Target, an ABM domain-containing protein from the Terrabacteria group: MFVKVYQYHIETGKEQEFIEIQEKAAEIYRKYVDFHTAYLKSNDDPTKWMEISWYGSEKIYEKSISIINEQKEIQELYKRFQSVLASDKHEISEENFSQIKEI

Starting design, an 80-residue minibinder: SEEERRRAFNRKIVRLMIRLEDNGYDLEKQYGVTFAGFFEYATASPELYSAWKEGYTDEELYEILIRLLPEYAAEVRANQ

The site comprised two mostly helical stretches of the target. One held R30, K31 and Y32, followed by loop residues V33 and D34. The other held K59, I60, K63, S66, I67 and E70. The binder faced this mix of charged and nonpolar side chains with helices 1 and 3. All structures and outcomes here came from computational prediction, not from experiment. Each step applied mutations to the running best, initially the starting design, and was judged against it.

Step 1, A36L with F39T, was expected to reduce affinity greatly. In binder helix 3, A36 had rested against target I67 and E70, and F39 against target Y32 and I67. The variant could not be placed reliably on the target. Leucine may have crowded a tight spot, or threonine may have left nonpolar surface uncovered, but the two effects could not be separated.

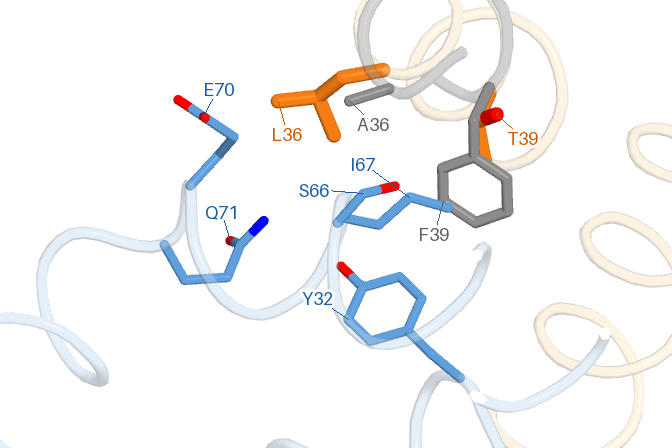
Binder mutations A36L and F39T, with old side chains in gray, new ones in orange, and target Y32, S66, I67, E70 and Q71 in blue. Throughout, dashed lines are the polar contacts of just the one model drawn; the text follows the consensus of the predictions, so the two can differ.

Step 2, R11V, was expected to leave affinity about unchanged and was not kept. In helix 1, R11 had hydrogen-bonded to the backbone of target R30, lain against Y32, V33 and D34, and formed a salt bridge with D34. Valine retained only the packing against Y32 and V33. The polar contacts therefore seemed to add little net benefit, perhaps because water competes well for such groups.

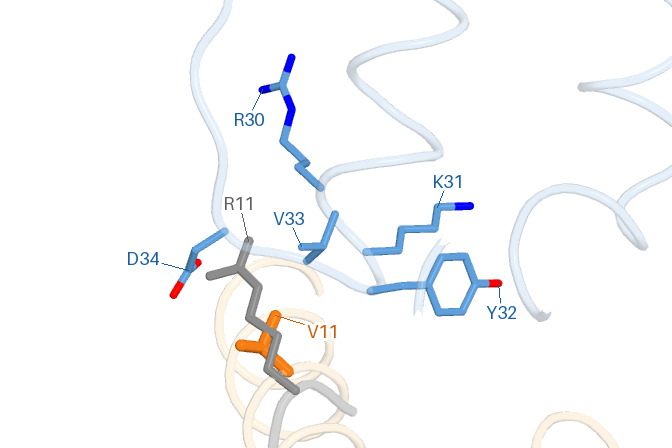
Binder mutation R11V beside target R30, K31, Y32, V33 and D34.

Step 3 combined N10S, R15K and E40Q, and was expected to reduce affinity. Binder N10 had grazed target K31 and Y32, whereas serine reached only K31. Position 15 traded a faint contact with target D34 for one with I60, and position 40 had no stable partner in either form. These small differences did not clearly explain the loss.

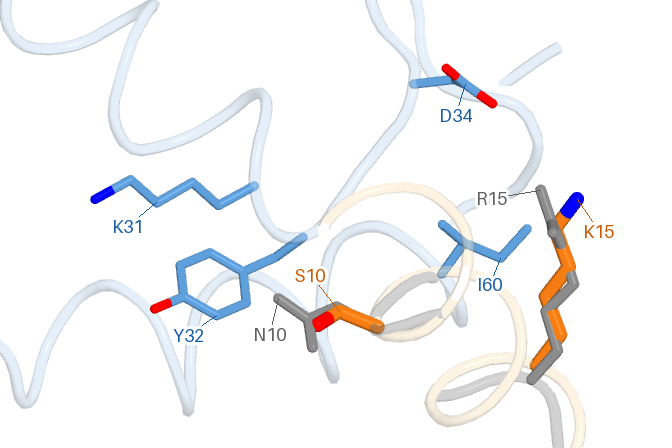
Binder mutations N10S and R15K near target K31, Y32, D34 and I60.

Step 4, R7A, was expected to enhance affinity greatly, and the variant became the running best. Both arginine and alanine at this helix 1 position lay against target K31, so the long side chain was unnecessary for that contact. Alanine plausibly helped by removing a positive charge near target R30 and K31, along with the cost of ordering a flexible side chain.

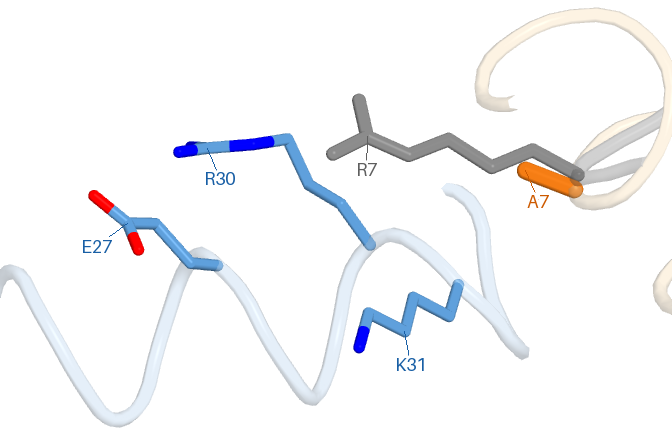
Binder mutation R7A with target E27, R30 and K31.

In step 5, W52Y, P70V and A74E were expected to have little effect on affinity and were not retained. These positions, in binder helices 4 and 5, made no lasting contact with the target before or after mutation, consistent with the neutral result.

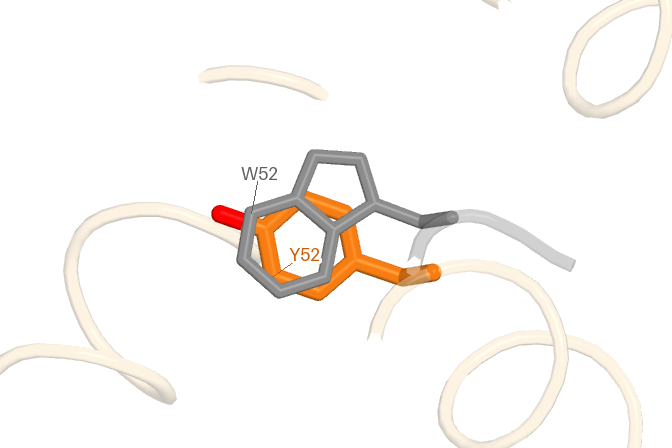
Binder mutation W52Y, with no target residue near enough to be drawn.

Step 6 introduced V14E, F35V and E40L, which were expected to reduce affinity sharply. Binder F35, in helix 3, had pressed against target K63 and I67. Binder V14 had lightly touched target Y32, S64 and I67, and E40 had skimmed I67. No dependable bound arrangement emerged for the variant. Losing the aromatic ring and placing a charge beside nonpolar surface were both plausible causes.

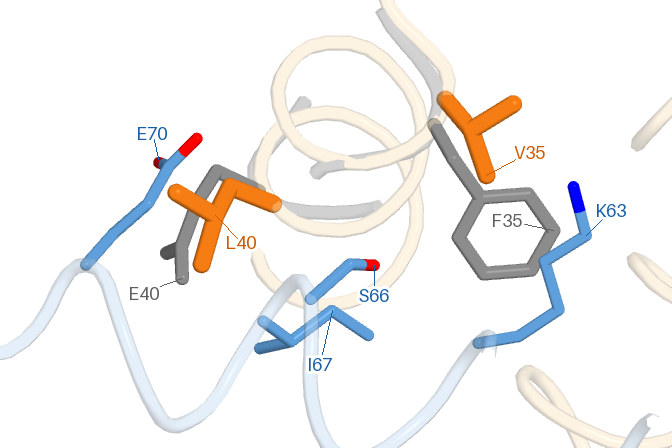
Binder mutations E40L and F35V, overlaid on the earlier design's pose, with target K63, S66, I67 and E70.

Step 7, comprising A7Q, R11F and D22Y, was expected to reduce affinity greatly. Along helix 1, A7 had contacted target K31, R11 had engaged R30 and Y32 through D34, and D22 had formed a salt bridge with K59. The variant's placement was too uncertain to assign new contacts. Tyrosine could not supply the charge for that bridge, and the other replacements may have fitted poorly, but none was tested alone.

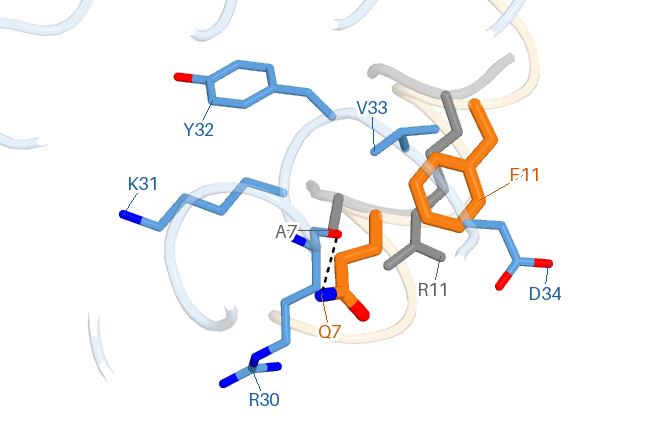
Binder mutations R11F and A7Q facing target residues R30 through D34.

In step 8, N10L, F39R and E40I were expected to reduce affinity substantially. In the running best, N10 hydrogen-bonded to the backbone of target K31, F39 covered target Y32 and I67, and E40 just reached I67. The variant yielded no trustworthy complex. A leucine side chain cannot form that hydrogen bond, and arginine would bring charge to a largely nonpolar patch, so either may have contributed.

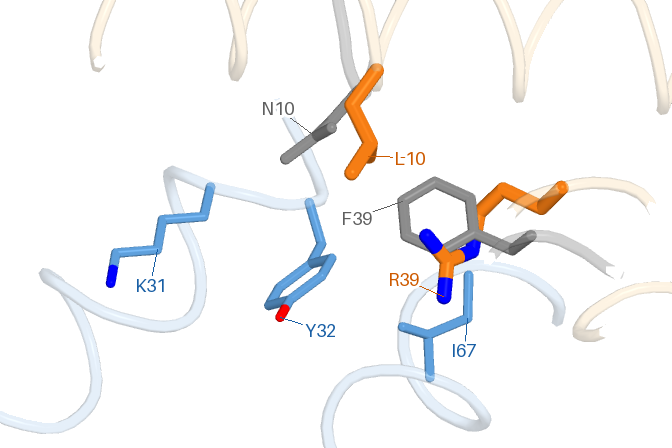
Binder mutations F39R and N10L with target K31, Y32 and I67.

Step 9 brought together N10G, R15V and F35L, and was expected to reduce affinity by a wide margin. Glycine lost the hydrogen bond to target K31, leaving a faint contact, and valine lost arginine's light touch on target D34. L35 still met target K63 and I67, while binder V14 and A36 gained packing against target Y32 and E70, respectively. Glycine and valine may have destabilized helix 1, and leucine may have filled the ring's space incompletely.

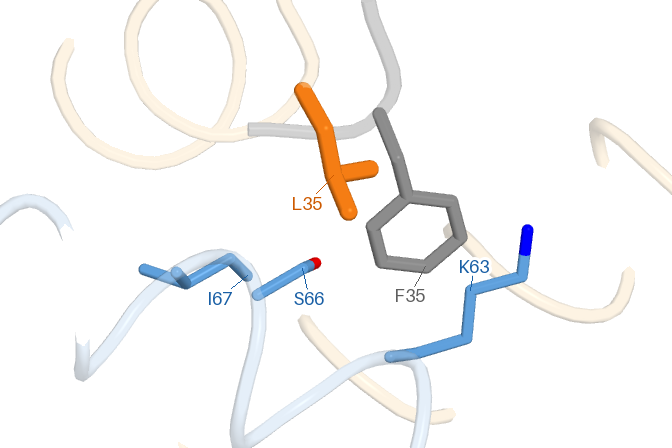
Binder mutation F35L beside target K63, S66 and I67.

Step 10, N10W with R11W, was expected to reduce affinity severely. The original binder residues had hydrogen-bonded to the target backbone at K31 and R30, and R11 had also paired with target D34. No reliable binding geometry was found for the variant. Since valine had been tolerated at position 11, the bulk of two adjacent tryptophans or the loss of N10 seemed a likelier cause than the loss of arginine itself.

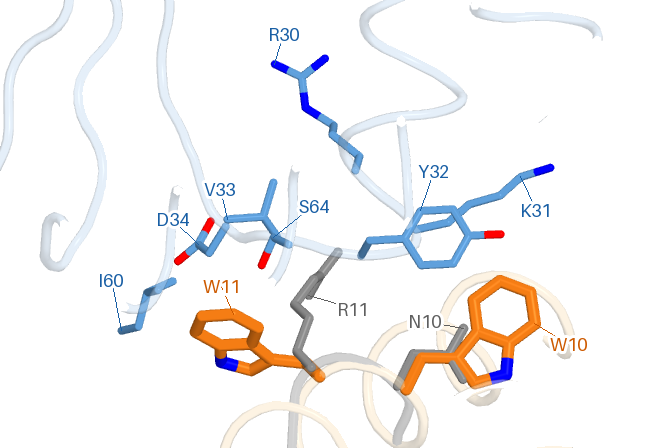
Binder mutations R11W and N10W with target R30 through D34, I60 and S64.

Step 11, R15L with E40N, was expected to enhance affinity, and both mutations joined R7A in the running best. Binder R15 had only brushed target D34, whereas leucine settled against target I60. Position 40 shifted a marginal contact from target I67 to E70. The new nonpolar contact, made by a residue well suited to helices, was the more apparent explanation, although its contribution was not isolated.

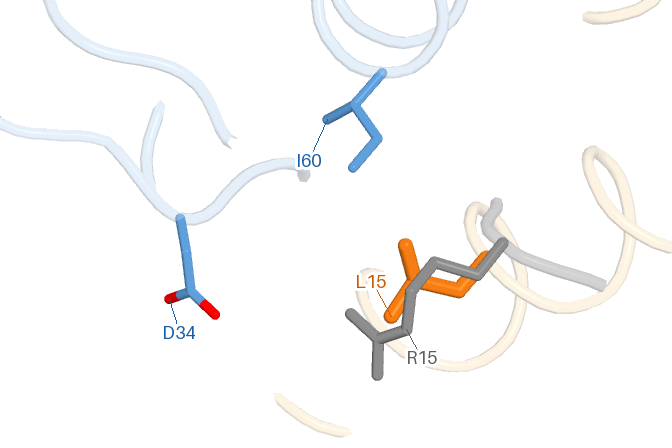
Binder mutation R15L near target D34 and I60.

In step 12, I18V and E21M were expected to reduce affinity greatly. In helix 1, I18 had spanned target K59, I60 and K63, but the shorter valine no longer reached I60. Methionine still lay against target K63 but could not reproduce the salt bridge made by E21. The variant thus gave up both nonpolar packing and a charge pair, and either loss could have mattered.

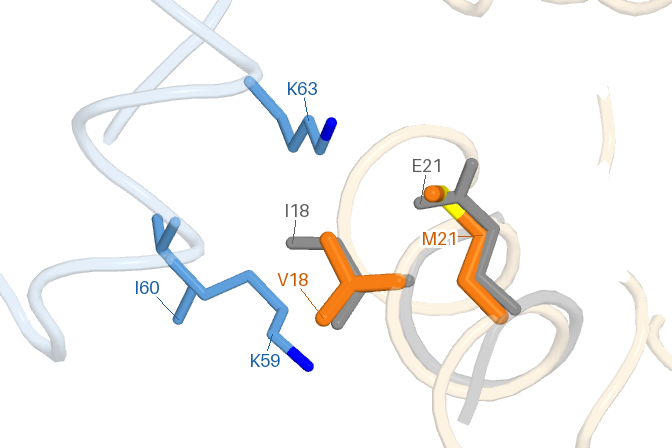
Binder mutations I18V and E21M facing target K59, I60 and K63.

Step 13, F35A, was expected to reduce affinity sharply. The ring's packing against target K63 and I67 gave way to glancing contacts with K63, S66 and I67. Elsewhere, binder A7 lost its packing against target K31, A36 moved from target I67 to E70, and V14 gained target K63. Such widespread changes from one mutation suggested that F35 helped seat both binder helices.

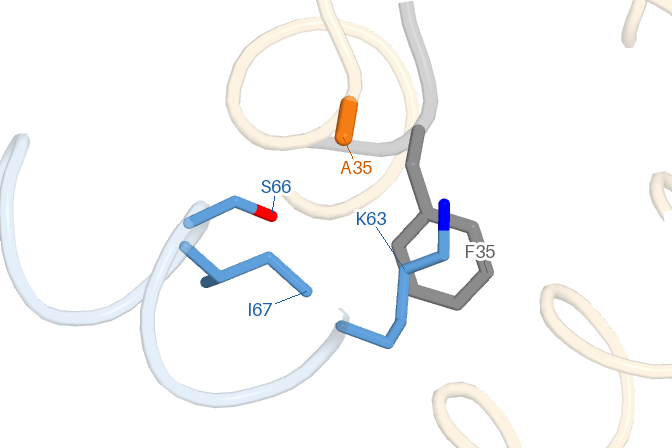
Binder mutation F35A with target K63, S66 and I67.

Step 14, F39L, was expected to reduce affinity substantially. Leucine kept the contact with target I67 but lost Y32, and binder F35 also ceased to pack against I67. Nonpolar character alone was apparently insufficient here. The larger aromatic side chain probably served to bridge the two stretches of the site and support F35, one helical turn away.

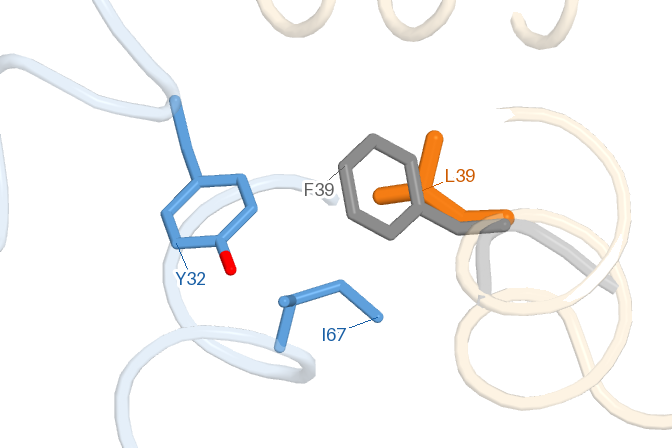
Binder mutation F39L beside target Y32 and I67.

Step 15 combined P46D, Y62I and E75I, which were expected to enhance affinity and were carried into the running best. Position 46 lay in binder helix 4, and positions 62 and 75 in helix 5. None touched the target consistently in either form, so the contacts did not explain the gain. An indirect effect on the binder's fold was possible.

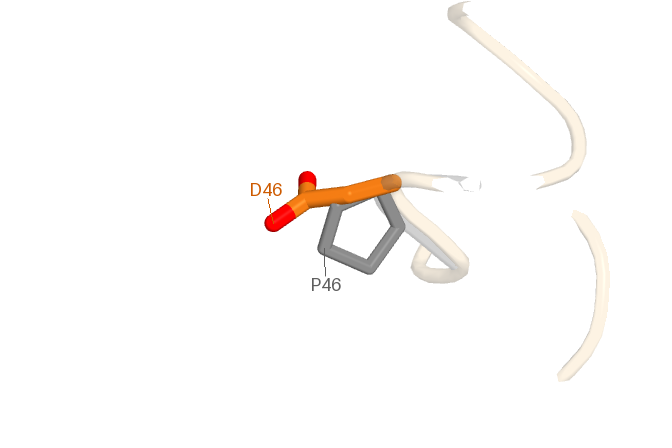
Binder mutation P46D, with no target residue close enough to appear.

In step 16, V14T was expected to reduce affinity. Valine in helix 1 had grazed target Y32 and I67. Threonine kept those light contacts and added one with S64, while binder N10 gained a hydrogen bond to the backbone of target K31. The cost of partly burying a hydroxyl near nonpolar residues may have outweighed these additions, a reading also compatible with the earlier variant containing V14E.

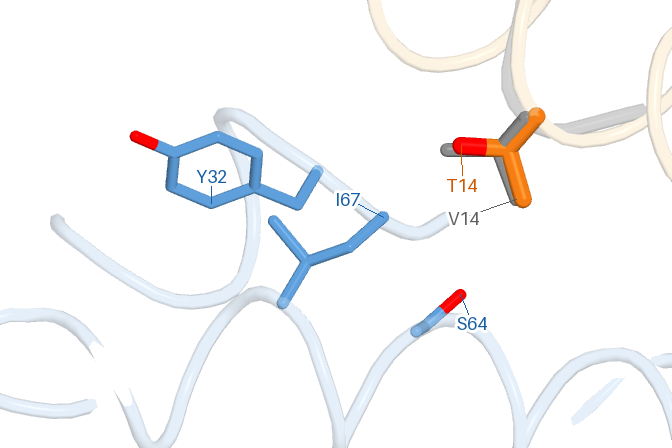
Binder mutation V14T near target Y32, S64 and I67.

Step 17, comprising A7D, R11D and F39N, was expected to reduce affinity greatly. Binder A7 had rested on target K31, R11 had paired with target D34, and F39 had joined target Y32 and I67. The variant's contacts could not be modelled with confidence. Aspartate at position 11 may have been repelled by D34, and step 14 suggested that losing the F39 ring would be costly by itself.

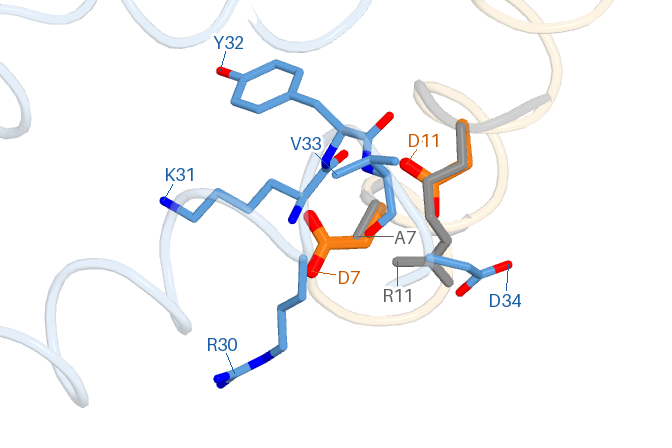
Binder mutations R11D and A7D, overlaid on the earlier design's pose, with target R30 through D34.

The best design overall was the step 15 variant, carrying R7A, R15L, E40N, P46D, Y62I and E75I. Together these mutations were expected to enhance affinity greatly over the starting design, and the interface was predicted with confidence.

Its sequence: SEEERRAAFNRKIVLLMIRLEDNGYDLEKQYGVTFAGFFNYATASDELYSAWKEGYTDEELIEILIRLLPEYAAIVRANQ

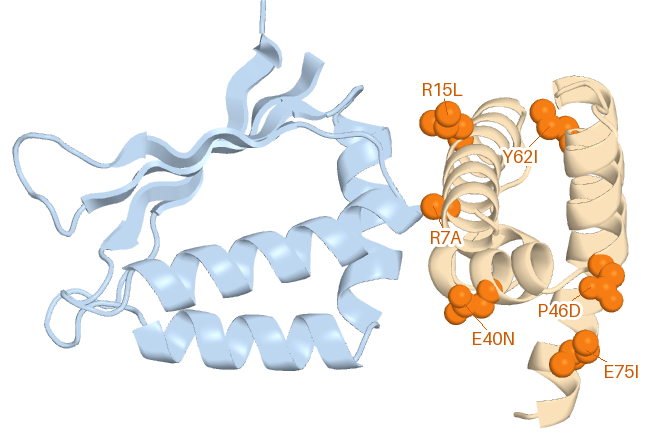
The whole final complex, with the target in pale blue, the binder in pale orange, and side chains that differ from the start as orange spheres.

The predictions favored a binder that covered target Y32, I60 and I67 with well-fitted nonpolar side chains. On binder helix 3, the clearest preferences were for phenylalanine at position 35, against target K63 and I67, and at position 39, against Y32 and I67. A small alanine sat between them at position 36. On helix 1, alanine was strongly preferred to arginine at position 7, beside target K31, and valine was preferred to threonine at position 14.

Binder L15 and I18 covered target I60, while binder E21 and D22 paired with target K63 and K59, respectively. Support for these four residues, as for A36, came only from combined mutations. Binder R11 engaged the target loop around D34, although valine served about as well. The predictions argued against shrinking either phenylalanine, restoring arginine at position 7, or making position 14 polar. Less certainly, they also disfavored paired bulky aromatics at positions 10 and 11 and removal of the acidic side chains facing the target's lysines.